The site on small ribosomal subunit protein bS6 of Leptospira interrogans posed a problem of mixed chemistry. Leucine and isoleucine side chains on a helix, strands and loops lay among arginines, lysines and glutamates, so a partner had to cover nonpolar surface without stranding the charges beside it. The binder was a nanobody, and each chain is numbered sequentially. Everything said here about structures and binding comes from computed predictions, not measurements.

Target sequence: MRNYELTTITRVSSREVAKSEIQETLKKHSVSVTAEEDWGQRKLWHPIKHEEQGIFHHYKCSADPNAIEKVEKEFLINQNILRSMVVRLHG

Starting nanobody: QVQLQESGGGLVQPGGSLRLSCAASGSGIFIEKMGWYRQAPGKQRELVAAISYSGVTYYADSVKGRFTISRDNAKNTVYLQMNSLKPEDTAVYYCTALDLNSLEYYWGQGTQVTVSS

This is the structural model for those sequences.
Amino acid sequence: MRNYELTTITRVSSREVAKSEIQETLKKHSVSVTAEEDWGQRKLWHPIKHEEQGIFHHYKCSADPNAIEKVEKEFLINQNILRSMVVRLHG
Amino acid sequence: QVQLQESGGGLVQPGGSLRLSCAASGSGIFIEKMGWYRQAPGKQRELVAAISYSGVTYYADSVKGRFTISRDNAKNTVYLQMNSLKPEDTAVYYCTALDLNSLEYYWGQGTQVTVSS
Repeated sequence: MRNYELTTITRVSSREVAKSEIQETLKKHSVSVTAEEDWGQRKLWHPIKHEEQGIFHHYKCSADPNAIEKVEKEFLINQNILRSMVVRLHG
Repeated sequence: QVQLQESGGGLVQPGGSLRLSCAASGSGIFIEKMGWYRQAPGKQRELVAAISYSGVTYYADSVKGRFTISRDNAKNTVYLQMNSLKPEDTAVYYCTALDLNSLEYYWGQGTQVTVSS
């Protein structure tokens, strides 16, 4: 088991569906969510100079590294999840 | 917006290999996800492989171990190396890309792959 921070960017128009799909995927792969924050609608990061916005969700979680890999692959193919970013926390 | 240019399709015998390429172009683009779908006559389009900007990959079970997806982030280009090709791999292959600047998925026009003796 390792500690991770997971940040997802999802479409505004499908935020509720995407949130549900994220939570289902985490549960499916036995990822233990220790904190969850809805960071809401935000501008996507410059320097792309992007004016469109996405919905940011942040999770602190504990999981086996193999489970995180499976989650990343499922998020990759989910069209409601624009981007996912995982950072492993060091002790 | 984003234009996708596919290449590398063709006719090959069973057991042969092909390498597909797809370049994304456009002003002010950031291509987060790229991938390949295929559609055989009379069948629904199916996801074959996908790759993220950071290098996370996905493969359909039917192609695992035979196909390899890779990308060149500097060129916004995705590749699909197809080895040990089978007649059931015959399809039109479509490149896809998600641009974070527009938040839209884009599709190529498709390239024909035919595996036949």

In the starting model, the binder's CDR1 loop paired Glu32 with target Arg83, while its Lys33 hydrogen-bonded to the target backbone at Phe75, Leu76, Asn78 and Ile81. CDR2 lay along the target's helix, and CDR3 gathered leucines around target Leu82. Each trial altered the incumbent, the best design up to that point.

## Trial 1: A ring in CDR3

Leu100→Phe was predicted to diminish binding greatly. The binder's leucine had rested against target Leu82, but the variant could not be placed reliably. A rigid ring may have been hard to accommodate in this version of the loop.

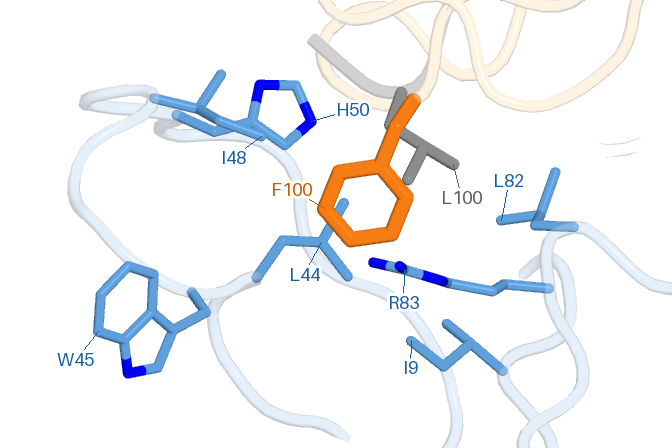
Leu100→Phe, overlaid on the earlier pose near target Leu44, Leu82 and Arg83, with the old side chain gray, the new orange and target residues blue. Dashes in these pictures mark polar contacts in a single prediction; only those that persist from model to model count as bonds in the text.

## Trial 2: Charges in CDR1 and CDR2

Glu32→Asp + Lys33→His + Ser52→Asp gave what was expected to be a much weaker binder, with no dependable pose. Aspartate has less reach than the glutamate that met target Arg83, and histidine cannot readily replace a lysine's ammonium group among backbone carbonyls. Either could have been responsible, as could the new charge near target Leu76.

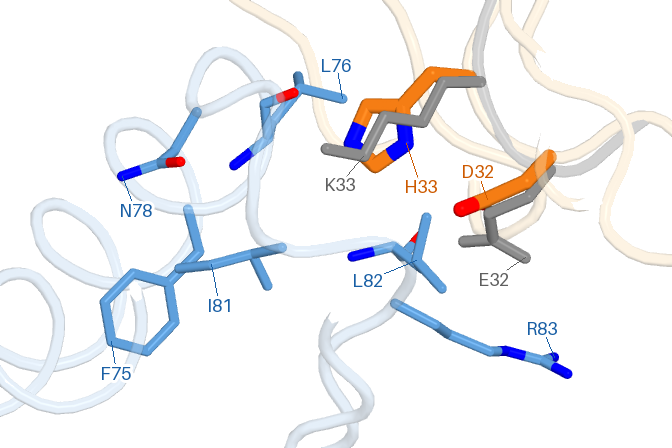
Lys33→His and Glu32→Asp, overlaid on the earlier pose beside target Phe75, Leu76, Asn78, Ile81 and Arg83.

## Trial 3: Branching and a proline

Ser52→Pro + Leu98→Ile + Asn101→Val + Leu103→Ile was predicted to diminish binding severely. No trustworthy complex emerged. Both leucines had touched target Leu82, and binder Asn101 had made a hydrogen bond to target His50 that valine's side chain cannot form, but the causes could not be separated.

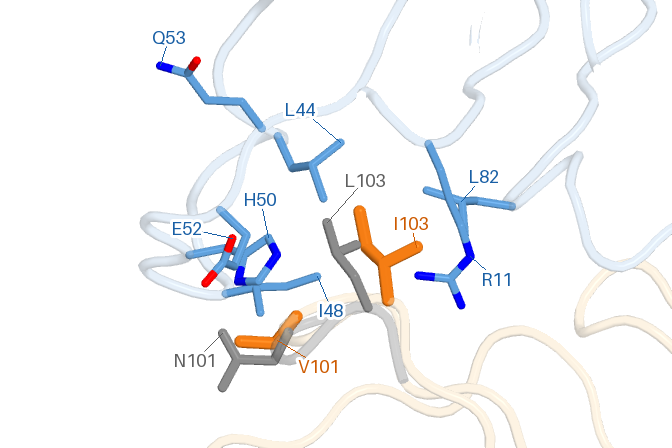
Leu103→Ile and Asn101→Val, overlaid on the earlier pose near target Arg11, Leu44, His50 and Leu82.

## Trial 4: An isomer at 103

Leu103→Ile alone was predicted to boost binding, and the variant became the incumbent. This CDR3 residue kept its backbone hydrogen bond to target Arg11 and its packing against Leu44, Glu52 and Leu82, and now also reached target Gln53. Branching nearer the backbone apparently fitted better, so this change was unlikely to explain the previous result by itself.

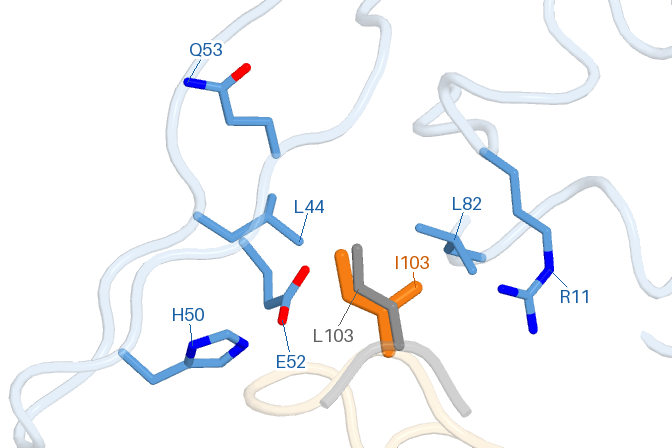
Leu103→Ile among target Arg11, Leu44, Glu52, Gln53 and Leu82.

## Trial 5: A CDR2 tyrosine

Tyr53→Leu left predicted binding essentially unchanged and was not kept. Both side chains only grazed target Arg83, which suggested that the binder's ring and hydroxyl had contributed little.

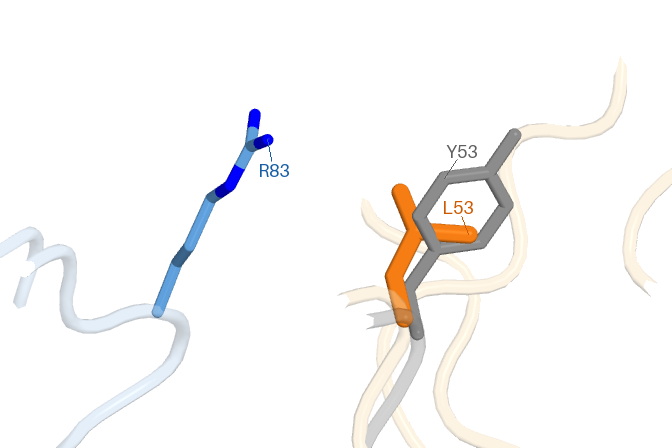
Tyr53→Leu beside target Arg83.

## Trial 6: Small changes in three loops

Ile31→Leu + Ser52→Asn + Ser102→Thr yielded a design expected to be a stronger binder, and all three were carried forward. Binder position 31 still made no lasting contact, position 52 still skimmed target Leu76, and Thr102 brushed target His50 as well as Glu52. Such faint contacts did not explain the gain.

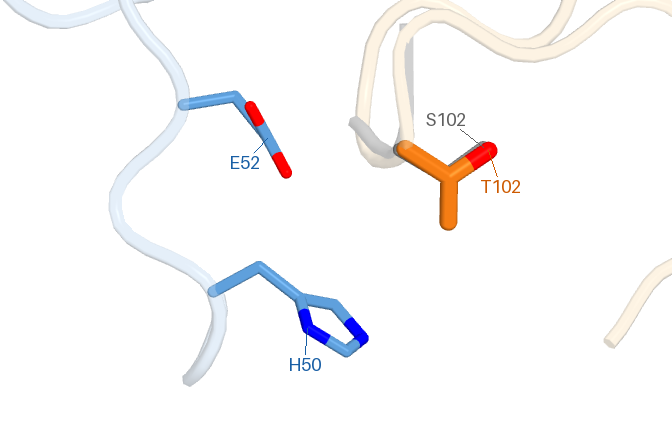
Ser102→Thr near target His50 and Glu52.

## Trial 7: Positions 57, 100 and 103

Thr57→Ile + Leu100→Tyr + Ile103→Pro was predicted to diminish binding. In CDR2, position 57 lost its backbone hydrogen bond to target Lys73. Tyr100 exchanged the leucine's partners, by now target Trp45 and Leu82, for Ile9, Leu44, His46 and Arg83, while Pro103 preserved the existing contacts. The lost bond or the rearranged packing could have accounted for the decline.

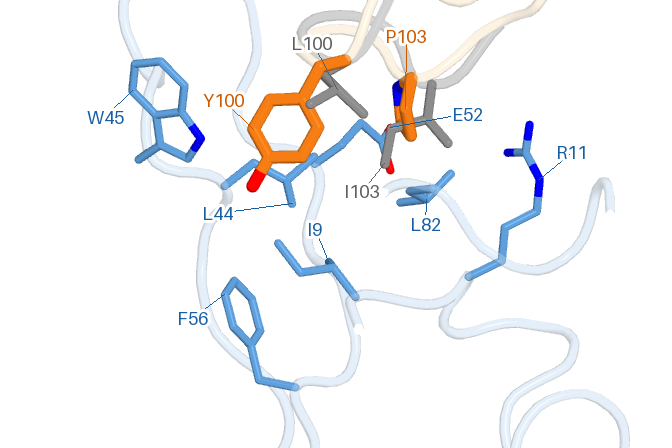
Leu100→Tyr and Ile103→Pro among target Ile9, Arg11, Leu44, Trp45 and Leu82.

## Trial 8: Redistributing aromatics

With Glu32→Tyr + Tyr58→Trp + Leu100→Phe + Tyr105→Thr, the nanobody was expected to be a far weaker binder. Neutral Tyr32 could not keep the salt bridge to target Arg83. The other three positions, previously against target Ile77, Trp45, Leu82 and Gln79, had no persistent partners. The damage spanned the interface and could not be pinned on one change.

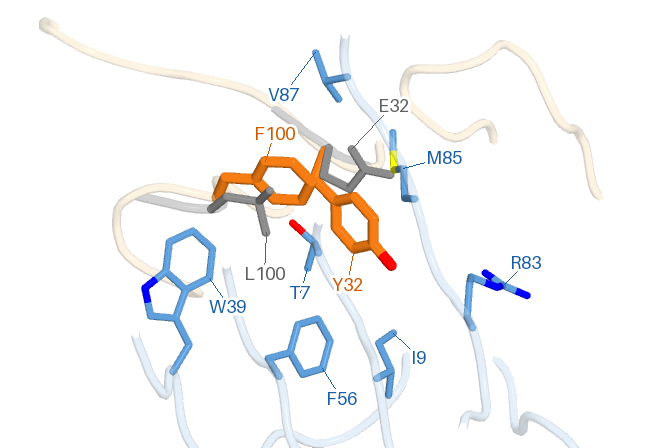
Leu100→Phe and Glu32→Tyr, with the old binder overlaid on the new pose, near target Ile9, Trp39, Phe56 and Arg83.

## Trial 9: Reshaping all three loops

Phe30→Pro + Ile51→Tyr + Leu98→Ile + Tyr105→Thr was predicted to diminish binding sharply, leaving the pose uncertain. The changes removed rings that had lain against target Arg83 and Gln79, reshaped a contact with Leu82 and added bulk near Leu76. Lost packing was a plausible cause.

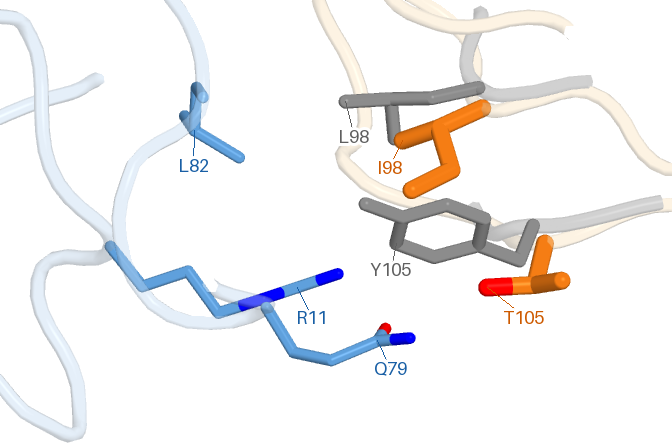
Leu98→Ile and Tyr105→Thr, overlaid on the earlier pose by target Arg11, Gln79 and Leu82.

## Trial 10: A lysine at 98

A much weaker binder was expected from Gly28→Val + Leu98→Lys + Asn101→Gly + Tyr105→Phe, which found no convincing placement. Binder Gly28 and Asn101 had been making little contact, and phenylalanine retained the ring that faced target Gln79. Suspicion, without proof, fell on putting a charge against nonpolar target Leu82.

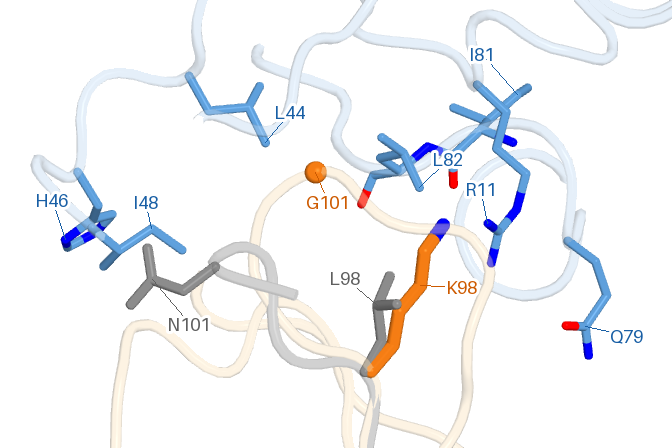
Asn101→Gly and Leu98→Lys, overlaid on the earlier pose near target Arg11, His46, Gln79 and Leu82.

## Trial 11: Polar side chains

Gly28→Thr + Thr102→Arg + Ile103→Gln made no appreciable difference to predicted binding, and the incumbent stayed. Thr28 gained packing against target His46, Pro47 and His50, whereas Arg102 found no regular partner. Gln103 kept the bond to target Arg11 and traded packing on Glu52 for a hydrogen bond to the backbone of target Gln53. Gains and losses may have cancelled.

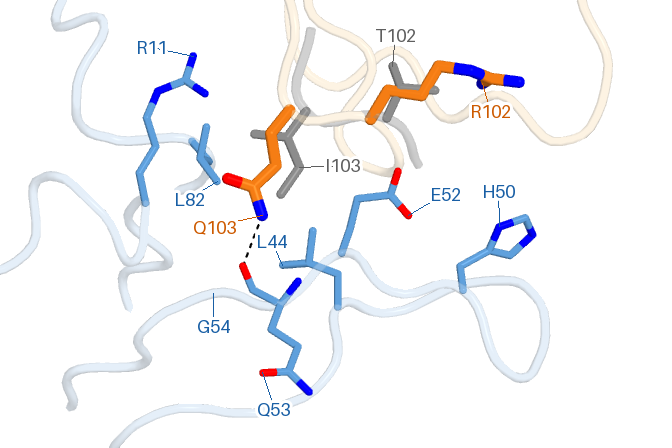
Ile103→Gln and Thr102→Arg near target Arg11, Leu44, Glu52, Gln53 and Leu82.

## Trial 12: A ring in CDR1

Ser27→Phe was expected to bind about as well as the incumbent and was set aside. The serine had stood clear of the target, and the ring only brushed target Lys49, probably burying too little surface to matter.

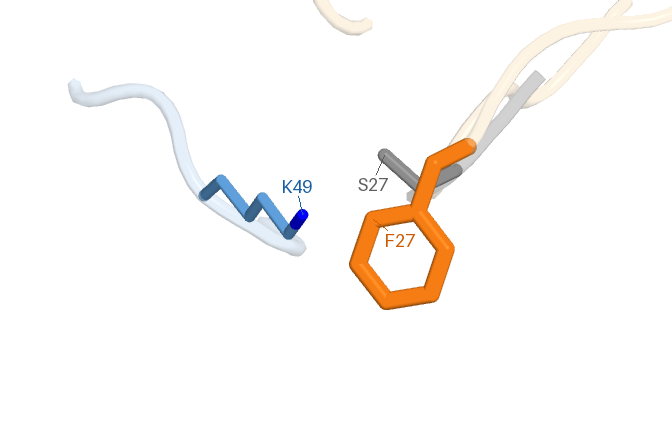
Ser27→Phe near target Lys49.

## Trial 13: Position 100 revisited

Leu100→Phe was now predicted to leave binding about level, and was not adopted. The ring kept target Leu82 and gained Ile9, Leu44 and Arg83, but gave up Trp45, and binder Ile103 lost its contact with Leu44. The contrast with trial 1 suggested that the intervening changes had made the ring tolerable.

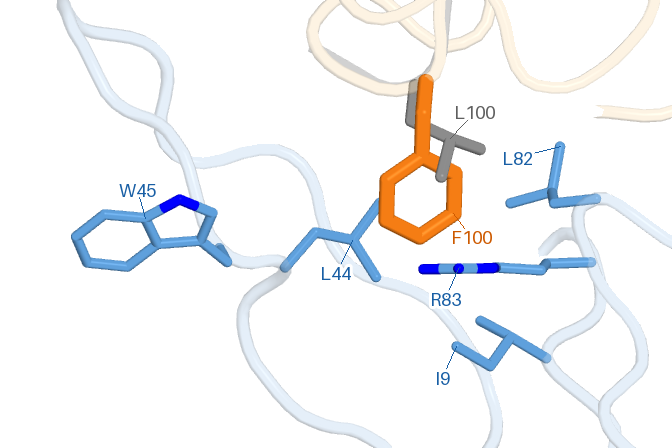
Leu100→Phe among target Ile9, Leu44, Trp45, Leu82 and Arg83.

## Trial 14: Acids in CDR2 and CDR3

Val56→Gly + Tyr58→Glu + Leu100→Tyr + Asn101→Asp was predicted to diminish binding drastically, and no reliable pose remained. Glycine removed the side chain lying against target Glu72 and Lys73, and glutamate replaced a ring with a charge beside target Ile77. The hold on the helix probably suffered, although the CDR3 changes may have contributed.

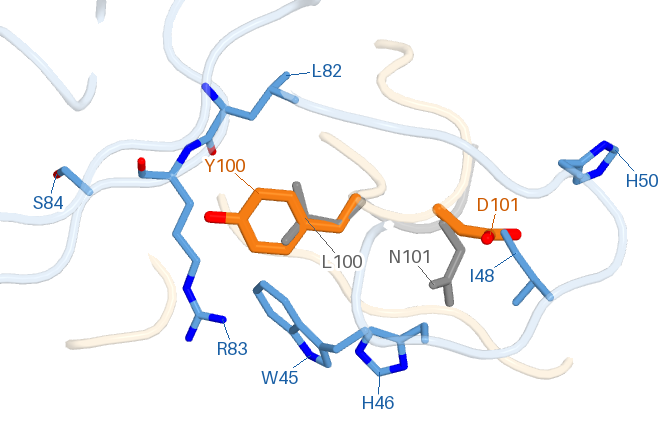
Leu100→Tyr and Asn101→Asp, overlaid on the earlier pose near target Trp45, His50, Leu82 and Arg83.

## Trial 15: Positions 28, 53, 100 and 105

Gly28→Ala + Tyr53→Val + Leu100→Thr + Tyr105→Arg produced what was expected to be a far weaker binder, one that could not be positioned with any assurance. Threonine offered less nonpolar surface to target Trp45 and Leu82, and arginine replaced the ring at target Gln79, bringing a like charge toward Arg11. These seemed likelier causes than the two peripheral changes.

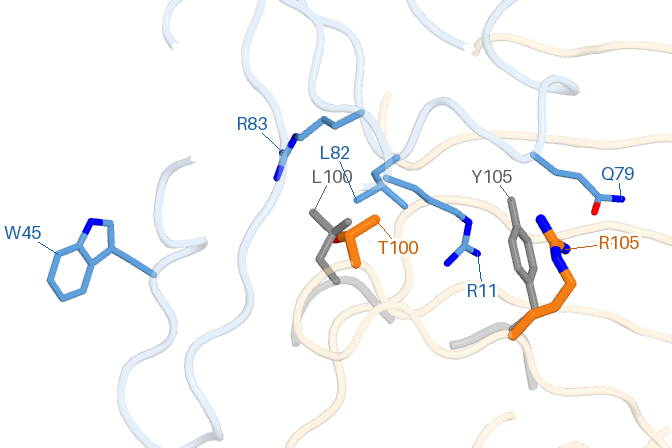
Leu100→Thr and Tyr105→Arg near target Arg11, Trp45, Gln79 and Leu82.

## Trial 16: CDR1 and CDR3 together

Ser27→Phe + Phe30→Asp + Leu100→Phe + Asn101→Gly was predicted to boost binding, and all four entered the incumbent. Asp30 replaced packing against target Arg83 with a salt bridge, and binder Gly28 gained a backbone hydrogen bond to target His46. Phe100 lay against target Leu44, Leu82 and Arg83, while binder Ile103 again lost Leu44. Phe27 and Gly101 touched the target only lightly.

Each phenylalanine had been neutral alone on the same incumbent. The gain therefore seemed to come from the new charge pair, the glycine's flexibility, or cooperation among the changes.

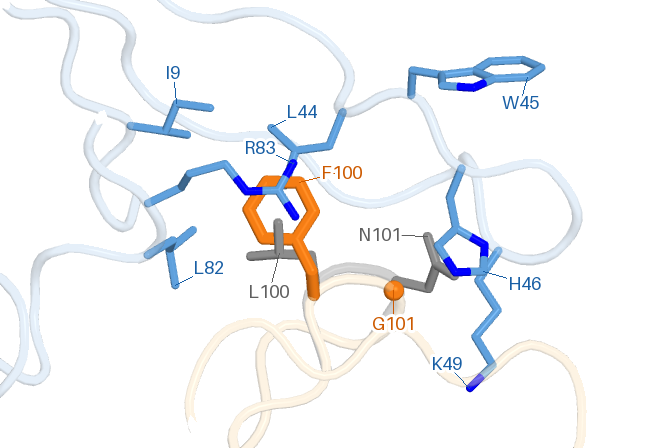
Leu100→Phe and Asn101→Gly among target Leu44, His46, Lys49, Leu82 and Arg83.

## Trial 17: Moving an acid

Gly28→Leu + Asp30→Thr + Leu98→Glu + Phe100→Tyr was predicted to diminish binding heavily, with no credible complex. The changes removed an acidic partner of target Arg83, set a carboxylate against target Leu82, and altered the residues meeting target His46 and Leu44. Any of these could have been costly.

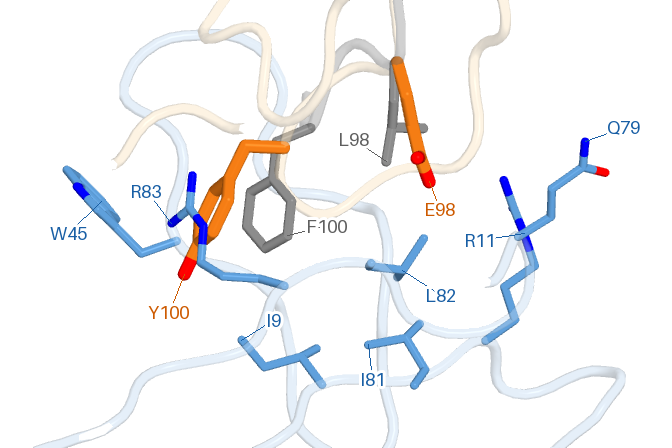
Phe100→Tyr and Leu98→Glu, overlaid on the earlier pose near target Ile9, Arg11, Leu82 and Arg83.

## Trial 18: A threonine at 28

Gly28→Thr by itself was expected to make a much weaker binder. The backbone bond to target His46 vanished and the pose shifted. Binder Glu32, Leu98 and Phe100 lost packing against target Arg83, Leu82 and Leu44, respectively. New contacts, from binder Tyr53 to target Arg83 and Ser84 and from Phe100 to target Ile48, did not compensate.

Threonine had been tolerated in trial 11, in different company and before the His46 bond formed. The loop may since have come to rely on glycine's small size or backbone freedom.

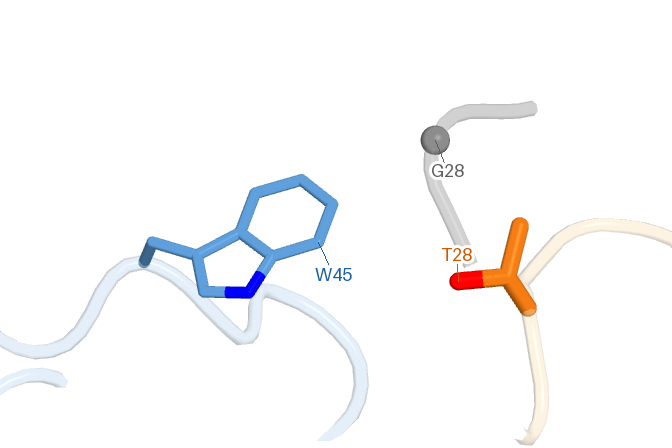
Gly28→Thr near target Trp45, with the old binder overlaid on the new pose.

## Trial 19: Beta-branched exchanges

Thr57→Ile + Thr102→Ile + Ile103→Val was predicted to diminish binding substantially. As in trial 7, Ile57 lacked the backbone bond to target Lys73. Position 102 moved from target Lys49 to His46, while Val103 kept its contacts and added packing on target Arg11, and binder Phe100 gained target Ile9. The recurring loss at Lys73 was suggestive, although never isolated.

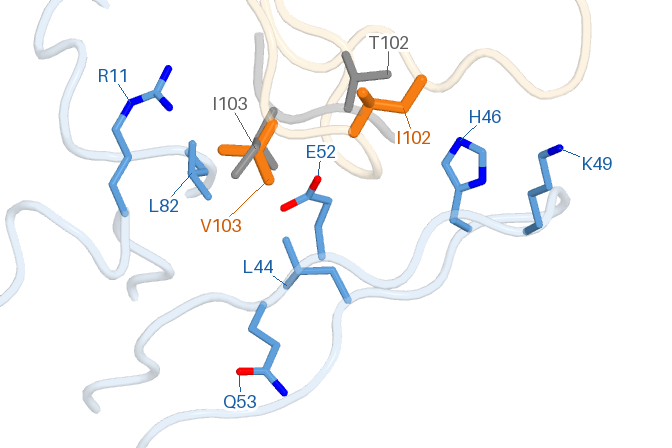
Ile103→Val and Thr102→Ile near target Arg11, His46, Lys49, Glu52 and Leu82.

## What the site favored

The best design came from trial 16 and was expected to be a far stronger binder than the start, with a confidently modelled interface. It carried Ser27→Phe + Phe30→Asp + Ile31→Leu + Ser52→Asn + Leu100→Phe + Asn101→Gly + Ser102→Thr + Leu103→Ile.

Final nanobody: QVQLQESGGGLVQPGGSLRLSCAASGFGIDLEKMGWYRQAPGKQRELVAAINYSGVTYYADSVKGRFTISRDNAKNTVYLQMNSLKPEDTAVYYCTALDFGTIEYYWGQGTQVTVSS

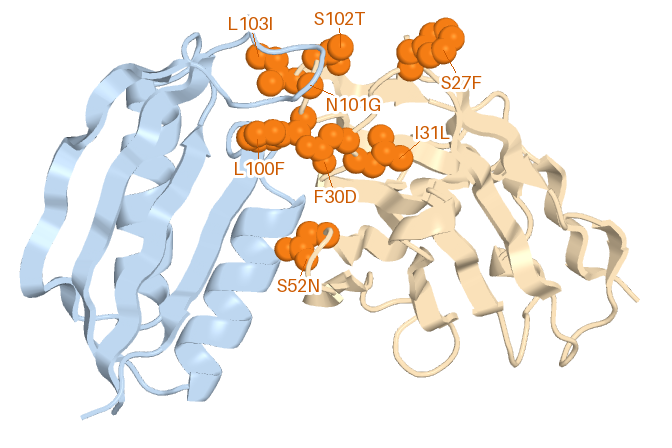
The final complex, with the target pale blue, the binder pale orange and side chains differing from the start as orange spheres.

The predictions favored nonpolar cover for target Leu82, supplied by binder Leu98, Phe100 and Ile103, with the ring at 100 acceptable only in a suitable background. Around that core they favored acids facing the target's bases: Asp30 and Glu32 at Arg83, and Asp99 at Lys49. Binder Lys33 offered its ammonium group to the target backbone, Leu47, Ala50, Val56 and Tyr58 covered the helix, and Tyr105 lay against target Gln79. Backbone hydrogen bonds ran from binder Gly28, Thr57 and Ile103 to target His46, Lys73 and Arg11.

The clearest thing to avoid was replacing Gly28 once it engaged target His46. The predictions also went against every variant that replaced Glu32, Lys33, Thr57, Tyr58, Leu98 or Tyr105, or put tyrosine at 100, although those changes always came in groups. Bulk at the rim, as at binder position 27, brought no predicted benefit by itself.